# Swapping residues in a nanobody against the Phd antitoxin

The target is the prevent host death protein (Phd antitoxin) from Bradyrhizobium.

Target sequence: MSADDYAEMAEHYRRAKEATKDDFTRRFLEQMERSFRVLAASEAVLEGSRRTRDELERSPSKGPSDEP

Starting nanobody, numbered sequentially along the chain: EVQLVESGGGLVQAGGSLRLSCAASGFTGSFLLSGWYRQAPGKQRVVVASITNYGITKYPDSVKGRFTISRDNAKNTVYLQMNSLKPEDTAVYYCAKAPLSDPYDWHWGQGTQVTVSS

Predicted structure:
Amino acid sequence: MSADDYAEMAEHYRRAKEATKDDFTRRFLEQMERSFRVLAASEAVLEGSRRTRDELERSPSKGPSDEP
Amino acid sequence: EVQLVESGGGLVQAGGSLRLSCAASGFTGSFLLSGWYRQAPGKQRVVVASITNYGITKYPDSVKGRFTISRDNAKNTVYLQMNSLKPEDTAVYYCAKAPLSDPYDWHWGQGTQVTVSS
Repeated sequence: MSADDYAEMAEHYRRAKEATKDDFTRRFLEQMERSFRVLAASEAVLEGSRRTRDELERSPSKGPSDEP
Repeated sequence: EVQLVESGGGLVQAGGSLRLSCAASGFTGSFLLSGWYRQAPGKQRVVVASITNYGITKYPDSVKGRFTISRDNAKNTVYLQMNSLKPEDTAVYYCAKAPLSDPYDWHWGQGTQVTVSS
């Protein structure tokens, strides 16, 4: 799944959380929302790292820059 | 339109077991969350089991270890296995589901009575 896909899932859980009235389910859905927010952020970093790696392989010069 | 039909309730002796089923029809997508709730006479409706679209489950301490929620996506059905039943578990049990496509649109079954005799 992409970073955007994880973020969309987090939004689905956020909206379901707002629709429930019981505190137990609300906290469970909040945990799910947070978990998908973390997955989205982690995937965005991995996507950036892969893109940087792909650019370095396409340009085989040993420049001074590394993964930011 | 989503229709939820519960079954499996009844009268059972303390220490016994029951398996509740909740079949969904009139829906072609998936559910973000499915859960079992119960309401005892004179009390508020409370959750006893939840399962997400990723299969992650949650239980309150009052039923943890005794109740298990599971699902069969091919039959669009969720189950509640209730073991080691106590008179305090006597209630009307409801299934509830929130669609992935519209998580504000929670659907509820009509409920099934579970009575646990001492």

Nothing here was tested at the bench: the structures and all changes in binding are a model's predictions.

## 1. L32I, T52A and I56V

The first variant swaps three nanobody residues. L32, in CDR1, rests on the target's H12 and Y13. In CDR2, T52 touches target Y13, F28 and M32, while I56 shares F28 and M32.

Predicted binding is reduced, so the starting design remains the current lead. The model cannot place the variant with confidence. Trimming two side chains may leave a hydrophobic patch poorly covered, but no single swap can be blamed.

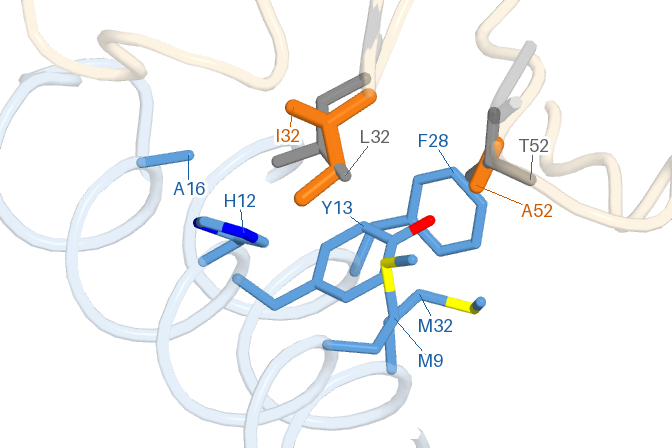
L32I and T52A near target H12, Y13, F28 and M32, with old side chains in gray, new ones in orange and target residues in blue. These views use one predicted model apiece and draw its polar contacts as dashes; the discussion ignores those that don't recur across predictions.

## 2. Y54F

The nanobody's Y54, in CDR2, lies against target M9 and F36. Phenylalanine keeps its ring and removes the hydroxyl.

This variant comes out behind in the prediction and is set aside. No reliable binding pose emerges, so the contacts offer no explanation.

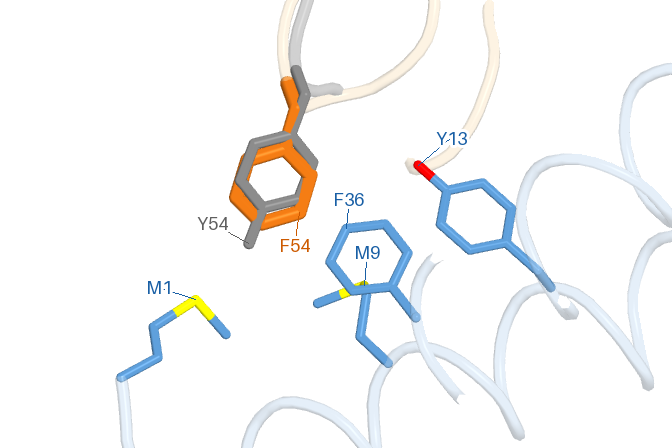
Y54F beside target M9, Y13 and F36.

## 3. Y104W

In CDR3, Y104 leans on target R15 and hydrogen-bonds to target E18. Here it becomes tryptophan.

Predicted affinity decreases sharply, and the current lead keeps its tyrosine. The variant's position on the target is uncertain. The broader double ring may be hard to accommodate along this helix.

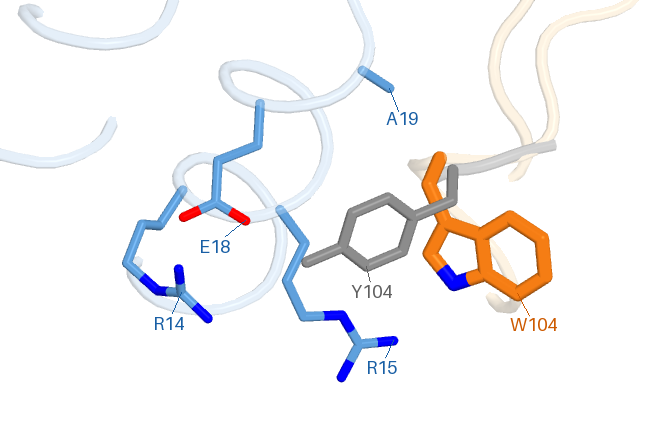
Y104W overlaid on the earlier design's pose, near target R15, E18 and A19.

## 4. T52S

Serine removes a methyl group from the nanobody's T52, which sits among target Y13, F28 and M32.

The swap reduces predicted binding and is dropped. S52 still touches target F28 and M32 but no longer reaches Y13, suggesting that contact with this tyrosine is worth having.

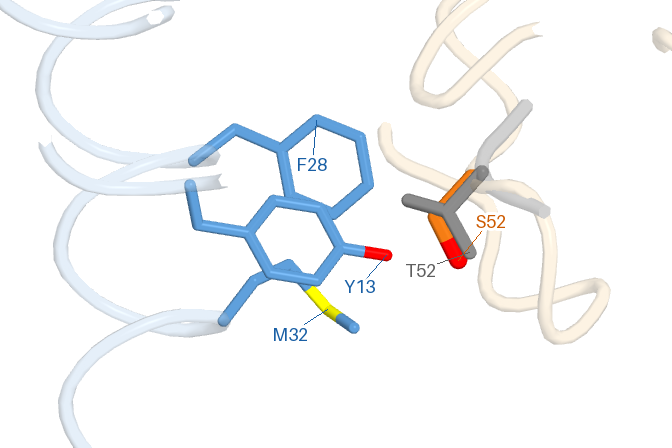
T52S with target Y13, F28 and M32.

## 5. I56L

The nanobody's I56 covers target F28 and M32. Leucine is the same size but branches one carbon farther from the backbone.

The variant falls behind the current lead in the prediction, so I56 stays. L56 holds on to target M32 and loses F28. Since both side chains are hydrophobic, shape probably makes the difference.

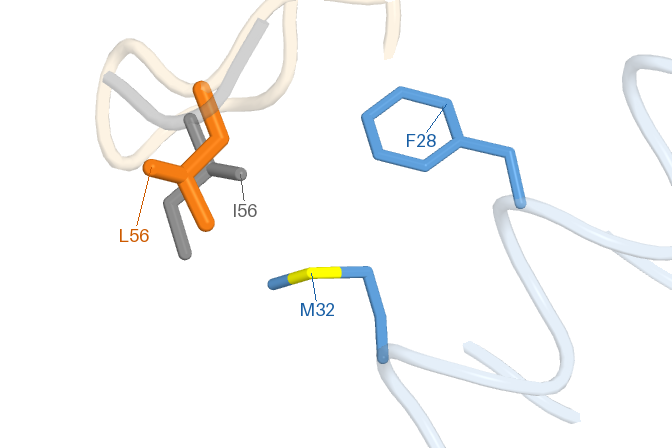
I56L next to target F28 and M32.

## 6. T52N, Y54F and K58E

All three swaps lie in CDR2. T52 contacts target Y13, F28 and M32, Y54 meets target M9 and F36, and K58 runs along target F24 and F28.

Predicted binding is greatly reduced, and the combination is discarded. The model finds no convincing arrangement for the complex. Reversing the charge at position 58 is the most drastic change chemically, but this variant cannot separate it from the others.

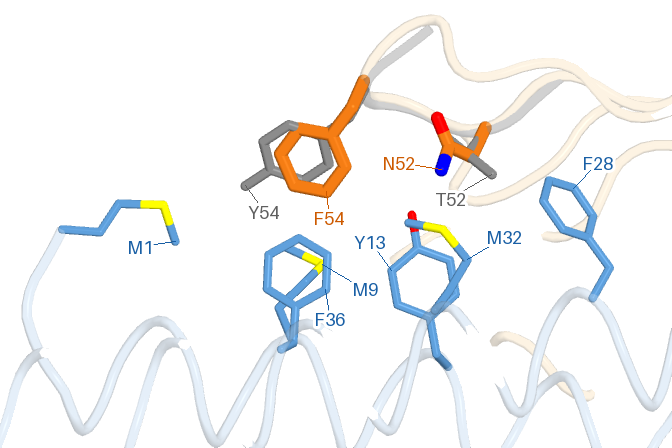
Y54F and T52N superimposed on the earlier design's pose, with target M9, Y13, F28, M32 and F36.

## 7. L32N, T52M and P103Q

This variant alters each CDR. L32 touches target H12 and Y13, T52 touches target Y13, F28 and M32, and P103 sits against target H12, R15 and A16.

It comes out far behind in the prediction, leaving the current lead in place. With no dependable pose, the cause is open. Asparagine gives up hydrophobic surface, methionine may crowd its neighbours, and losing proline may loosen CDR3.

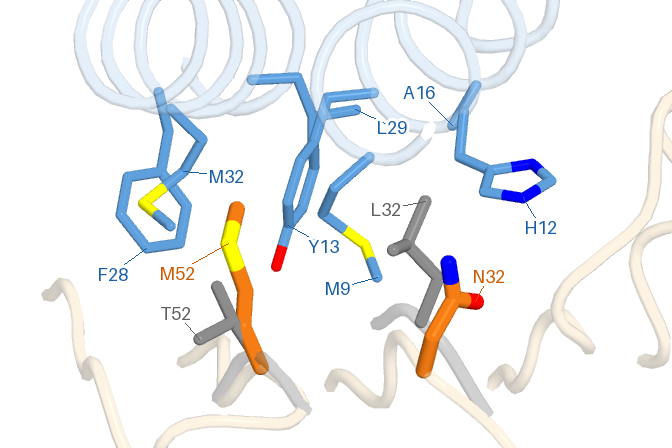
T52M and L32N laid over the earlier design's pose, among target H12, Y13, F28 and M32.

## 8. T52N

The only swap here puts asparagine in place of the nanobody's T52, against target Y13, F28 and M32.

Predicted affinity increases, and this variant becomes the current lead. N52 hydrogen-bonds to target Y13 and stays against F28, while giving up M32. Framework residue V47 also gains contact with target D22. An amide carries its polar atoms farther out than threonine does, and the resulting bond likely outweighs the lost packing. The same swap was present in variant 6, where its companions apparently masked the benefit.

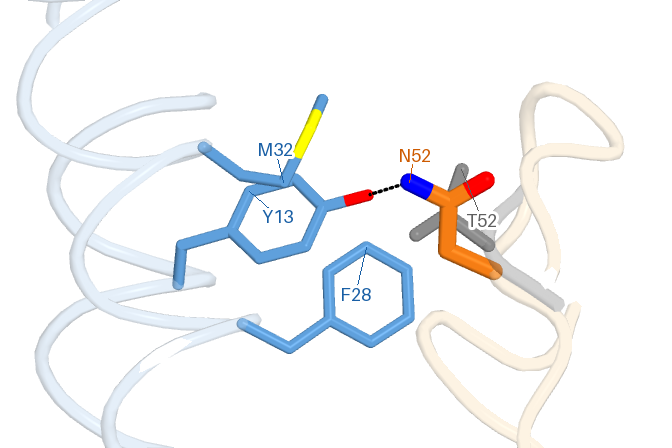
T52N among target Y13, F28 and M32.

## 9. F31Y, Y54F and A98L

In the current lead, Y54 touches target F36. Neither F31 in CDR1 nor A98 in CDR3 makes lasting contact with the target.

Together the swaps improve predicted binding, and all three are carried forward. F54 lies against target M9 as well as F36, L98 just grazes target A16, and Y31 still has no consistent partner. Elsewhere, K58 gains a hydrogen bond to target Q31, and Y104 reaches target A19. In exchange, L33 leaves target L29, V47 leaves target D22, and Y37 loses its hydrogen bond to target T25.

Added hydrophobic contact may help, but the credit cannot be divided. Y54F alone reduced predicted binding in variant 2, so either its effect depends on context or the other swaps compensate for it.

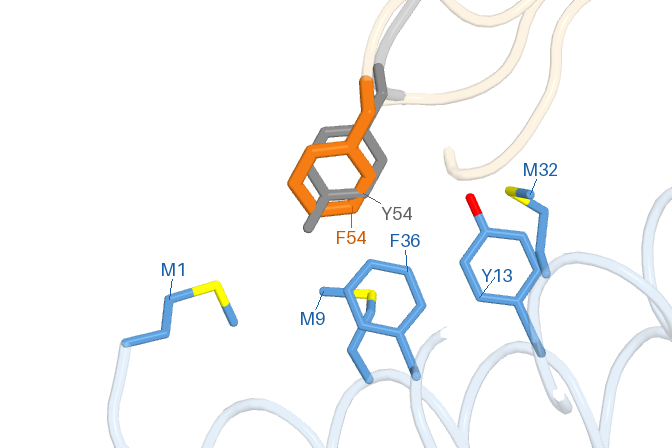
Y54F with target M9, Y13, M32 and F36.

## 10. L32I, S50Y and F54V

The nanobody's L32 rests on target H12 and Y13. In CDR2, S50 touches target F28, and F54 touches target M9 and F36.

A large decrease in predicted affinity rules out this set. The model does not settle on a pose. Tyrosine may be too bulky for the space serine occupies, and valine may be too short to stand in for a ring.

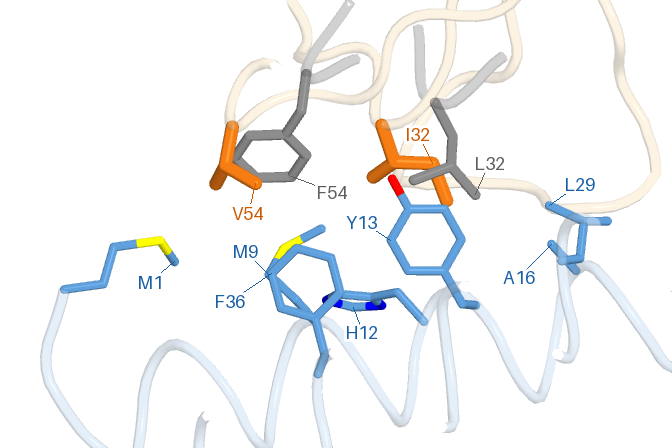
L32I and F54V near target M9, H12, Y13 and F36.

## 11. K58E

The nanobody's K58 now lies along target F24 and F28 and hydrogen-bonds to target Q31. Glutamate shortens the side chain and reverses its charge.

The variant lands far behind in the prediction, and K58 is retained. No trustworthy pose is found. Lysine's long carbon chain and positive tip generally suit aromatic faces, whereas a carboxylate is probably a poor neighbour for these rings.

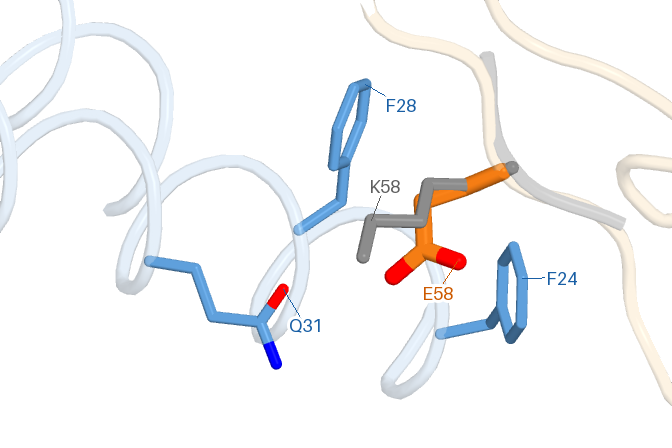
K58E beside target F24, F28 and Q31.

## 12. L32K, L33W and I56L

In CDR1, L32 contacts target H12 and Y13, and L33 contacts target F28. In CDR2, I56 touches target F28 and M32.

Predicted binding is strongly reduced, so none of these swaps is kept. How the variant would sit is unclear. I56L was already unfavorable alone, and a partly buried charge at 32 or an oversized ring at 33 could add to the cost.

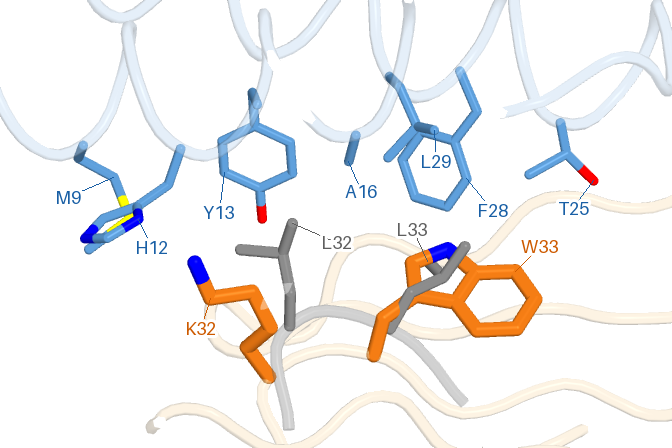
L32K and L33W overlaid on the earlier design's pose, near target H12, Y13, F28 and L29.

## 13. L32I

This time isoleucine replaces the nanobody's L32, against target H12 and Y13, with no accompanying swap.

The variant comes out ahead in the prediction and takes over as the current lead. I32 keeps those contacts and adds target A16. L33 regains target L29, Y37 recovers its hydrogen bond to target T25, and Y104 forms one with target H12. Meanwhile, P103 loses target R15 and A16, and Y104 loses target A19.

Branching closer to the backbone seems to fit this helix face better, perhaps letting nearby residues settle differently. Variants 1 and 10 also contained L32I, which shows how little a combination can reveal about its members.

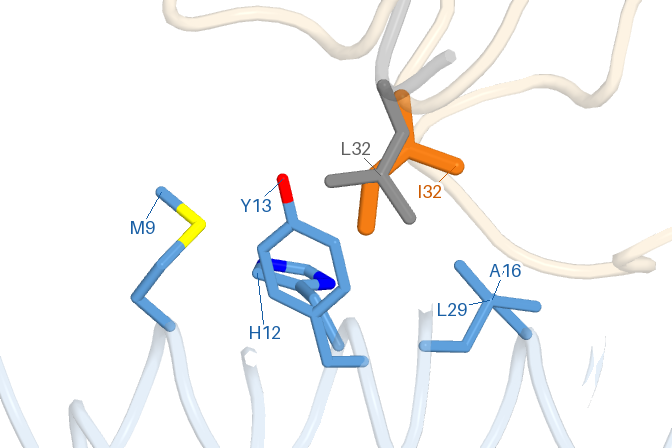
L32I with target H12, Y13, A16 and L29.

## 14. N53Y

In CDR2, N53 hydrogen-bonds to target Y13. Tyrosine replaces its compact amide with a large ring.

Predicted affinity decreases steeply, and N53 stays. The model gives no firm placement, but the ring probably cannot reproduce the amide's bond and may crowd the target's tyrosine.

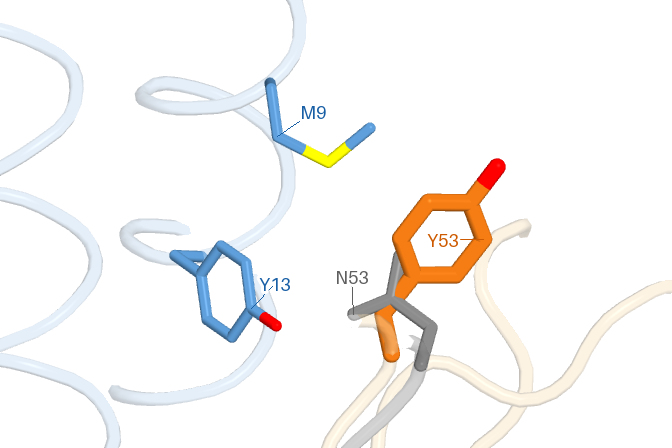
N53Y superimposed on the earlier design's pose, beside target M9 and Y13.

## 15. Y104M

The nanobody's Y104 now hydrogen-bonds to target H12 and leans on target R15. Methionine offers a flexible chain with no hydroxyl.

Predicted binding is essentially unchanged, so the current lead keeps Y104. M104 gives up the bond but touches target R15 and A16, while framework residue Y37 gains a hydrogen bond to target D22. These changes may roughly cancel. Taken with variant 3, this suggests that the position accepts a slim side chain more readily than a bulkier ring.

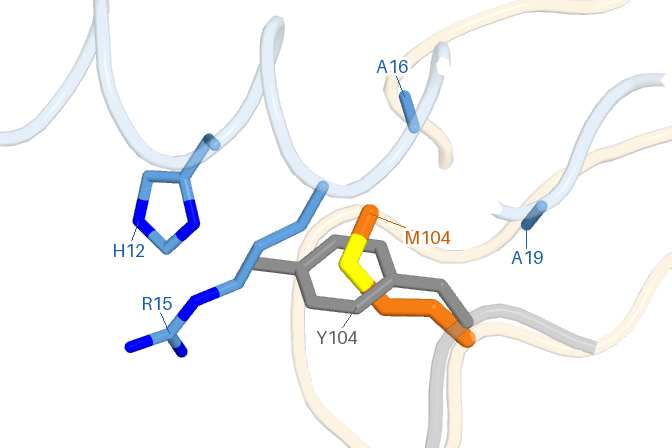
Y104M near target H12, R15, A16 and A19.

## 16. N52S

Serine shortens the nanobody's N52, which hydrogen-bonds to target Y13 and touches target F28.

This greatly reduces predicted binding, and the asparagine is kept. S52 contacts target F28 and M32 but misses Y13, just as in variant 4. Both I32 and L98 lose target A16, and Y104 loses its bond to target H12, although P103 picks up target A16 and Y104 picks up target A19. The bond to target Y13 may help position the whole interface.

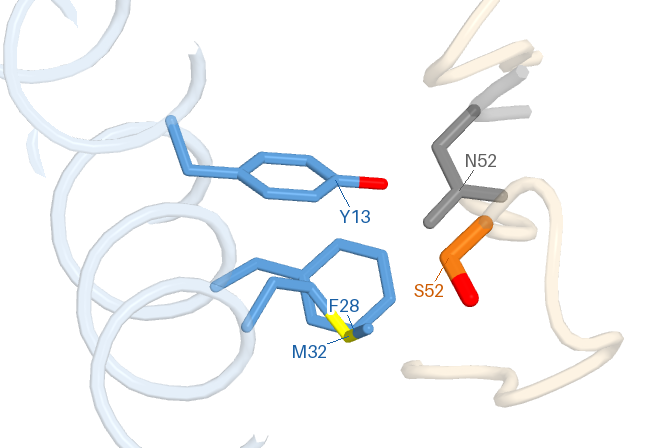
N52S among target Y13, F28 and M32.

## 17. K58E

Glutamate again replaces the nanobody's K58, which in the current lead lies against target F24 and F28 without a bond to Q31.

The prediction puts this variant far behind, and lysine remains. The pose is once more unresolved. Because the penalty persists with no bond to target Q31 at stake, lost aromatic packing or the negative charge is the likelier cause.

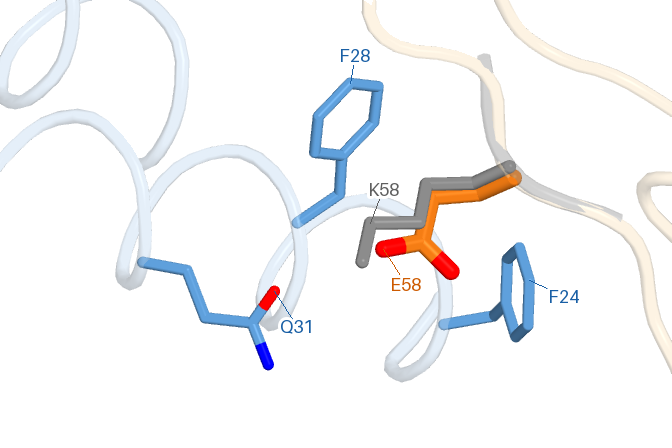
K58E laid over the earlier design's pose, with target F24, F28 and Q31.

## The final design

The best design is variant 13, which carries F31Y, L32I, T52N, Y54F and A98L. Its predicted binding is greatly improved over the starting nanobody's, and its interface is modelled with confidence.

Final sequence: EVQLVESGGGLVQAGGSLRLSCAASGFTGSYILSGWYRQAPGKQRVVVASINNFGITKYPDSVKGRFTISRDNAKNTVYLQMNSLKPEDTAVYYCAKLPLSDPYDWHWGQGTQVTVSS

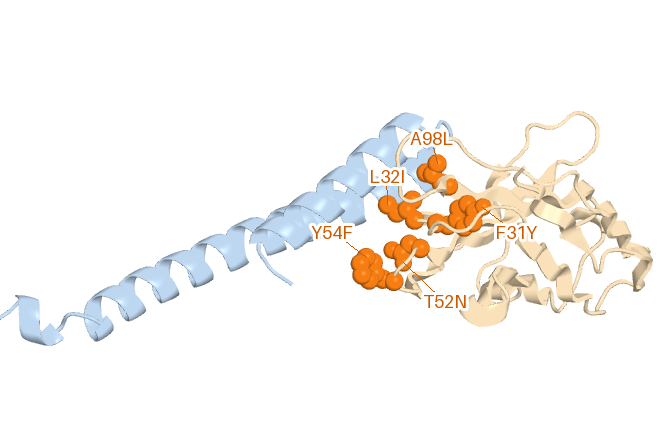
The whole final complex, with the target in pale blue, the nanobody in pale orange and the side chains that differ from the start as orange spheres.

## What this target wants from a binder

The predictions favor closely fitted hydrophobic side chains on the target's helices, with compact amides at nanobody positions 52 and 53 hydrogen-bonding to target Y13. Isoleucine is preferred over leucine both at 32, against target H12, Y13 and A16, and at 56, against target F28 and M32. Lysine at 58 suits the rings of target F24 and F28.

Less firmly, they favor a ring at 54 for target M9 and F36, leucine at 33 and a small residue at 50 beside target F28, and leucine at 98 near target A16. Position 104 takes tyrosine or methionine about equally well. The final model also has a salt bridge from D102 to target R15 and hydrogen bonds from W106 to target T20 and the backbone of A19, though no swap probes them.

The predictions disfavor serine at 52, tyrosine at 53, glutamate at 58 and tryptophan at 104. Polar or charged residues at 32 and large rings at 33 or 50 also look risky, although that evidence comes only from combined swaps.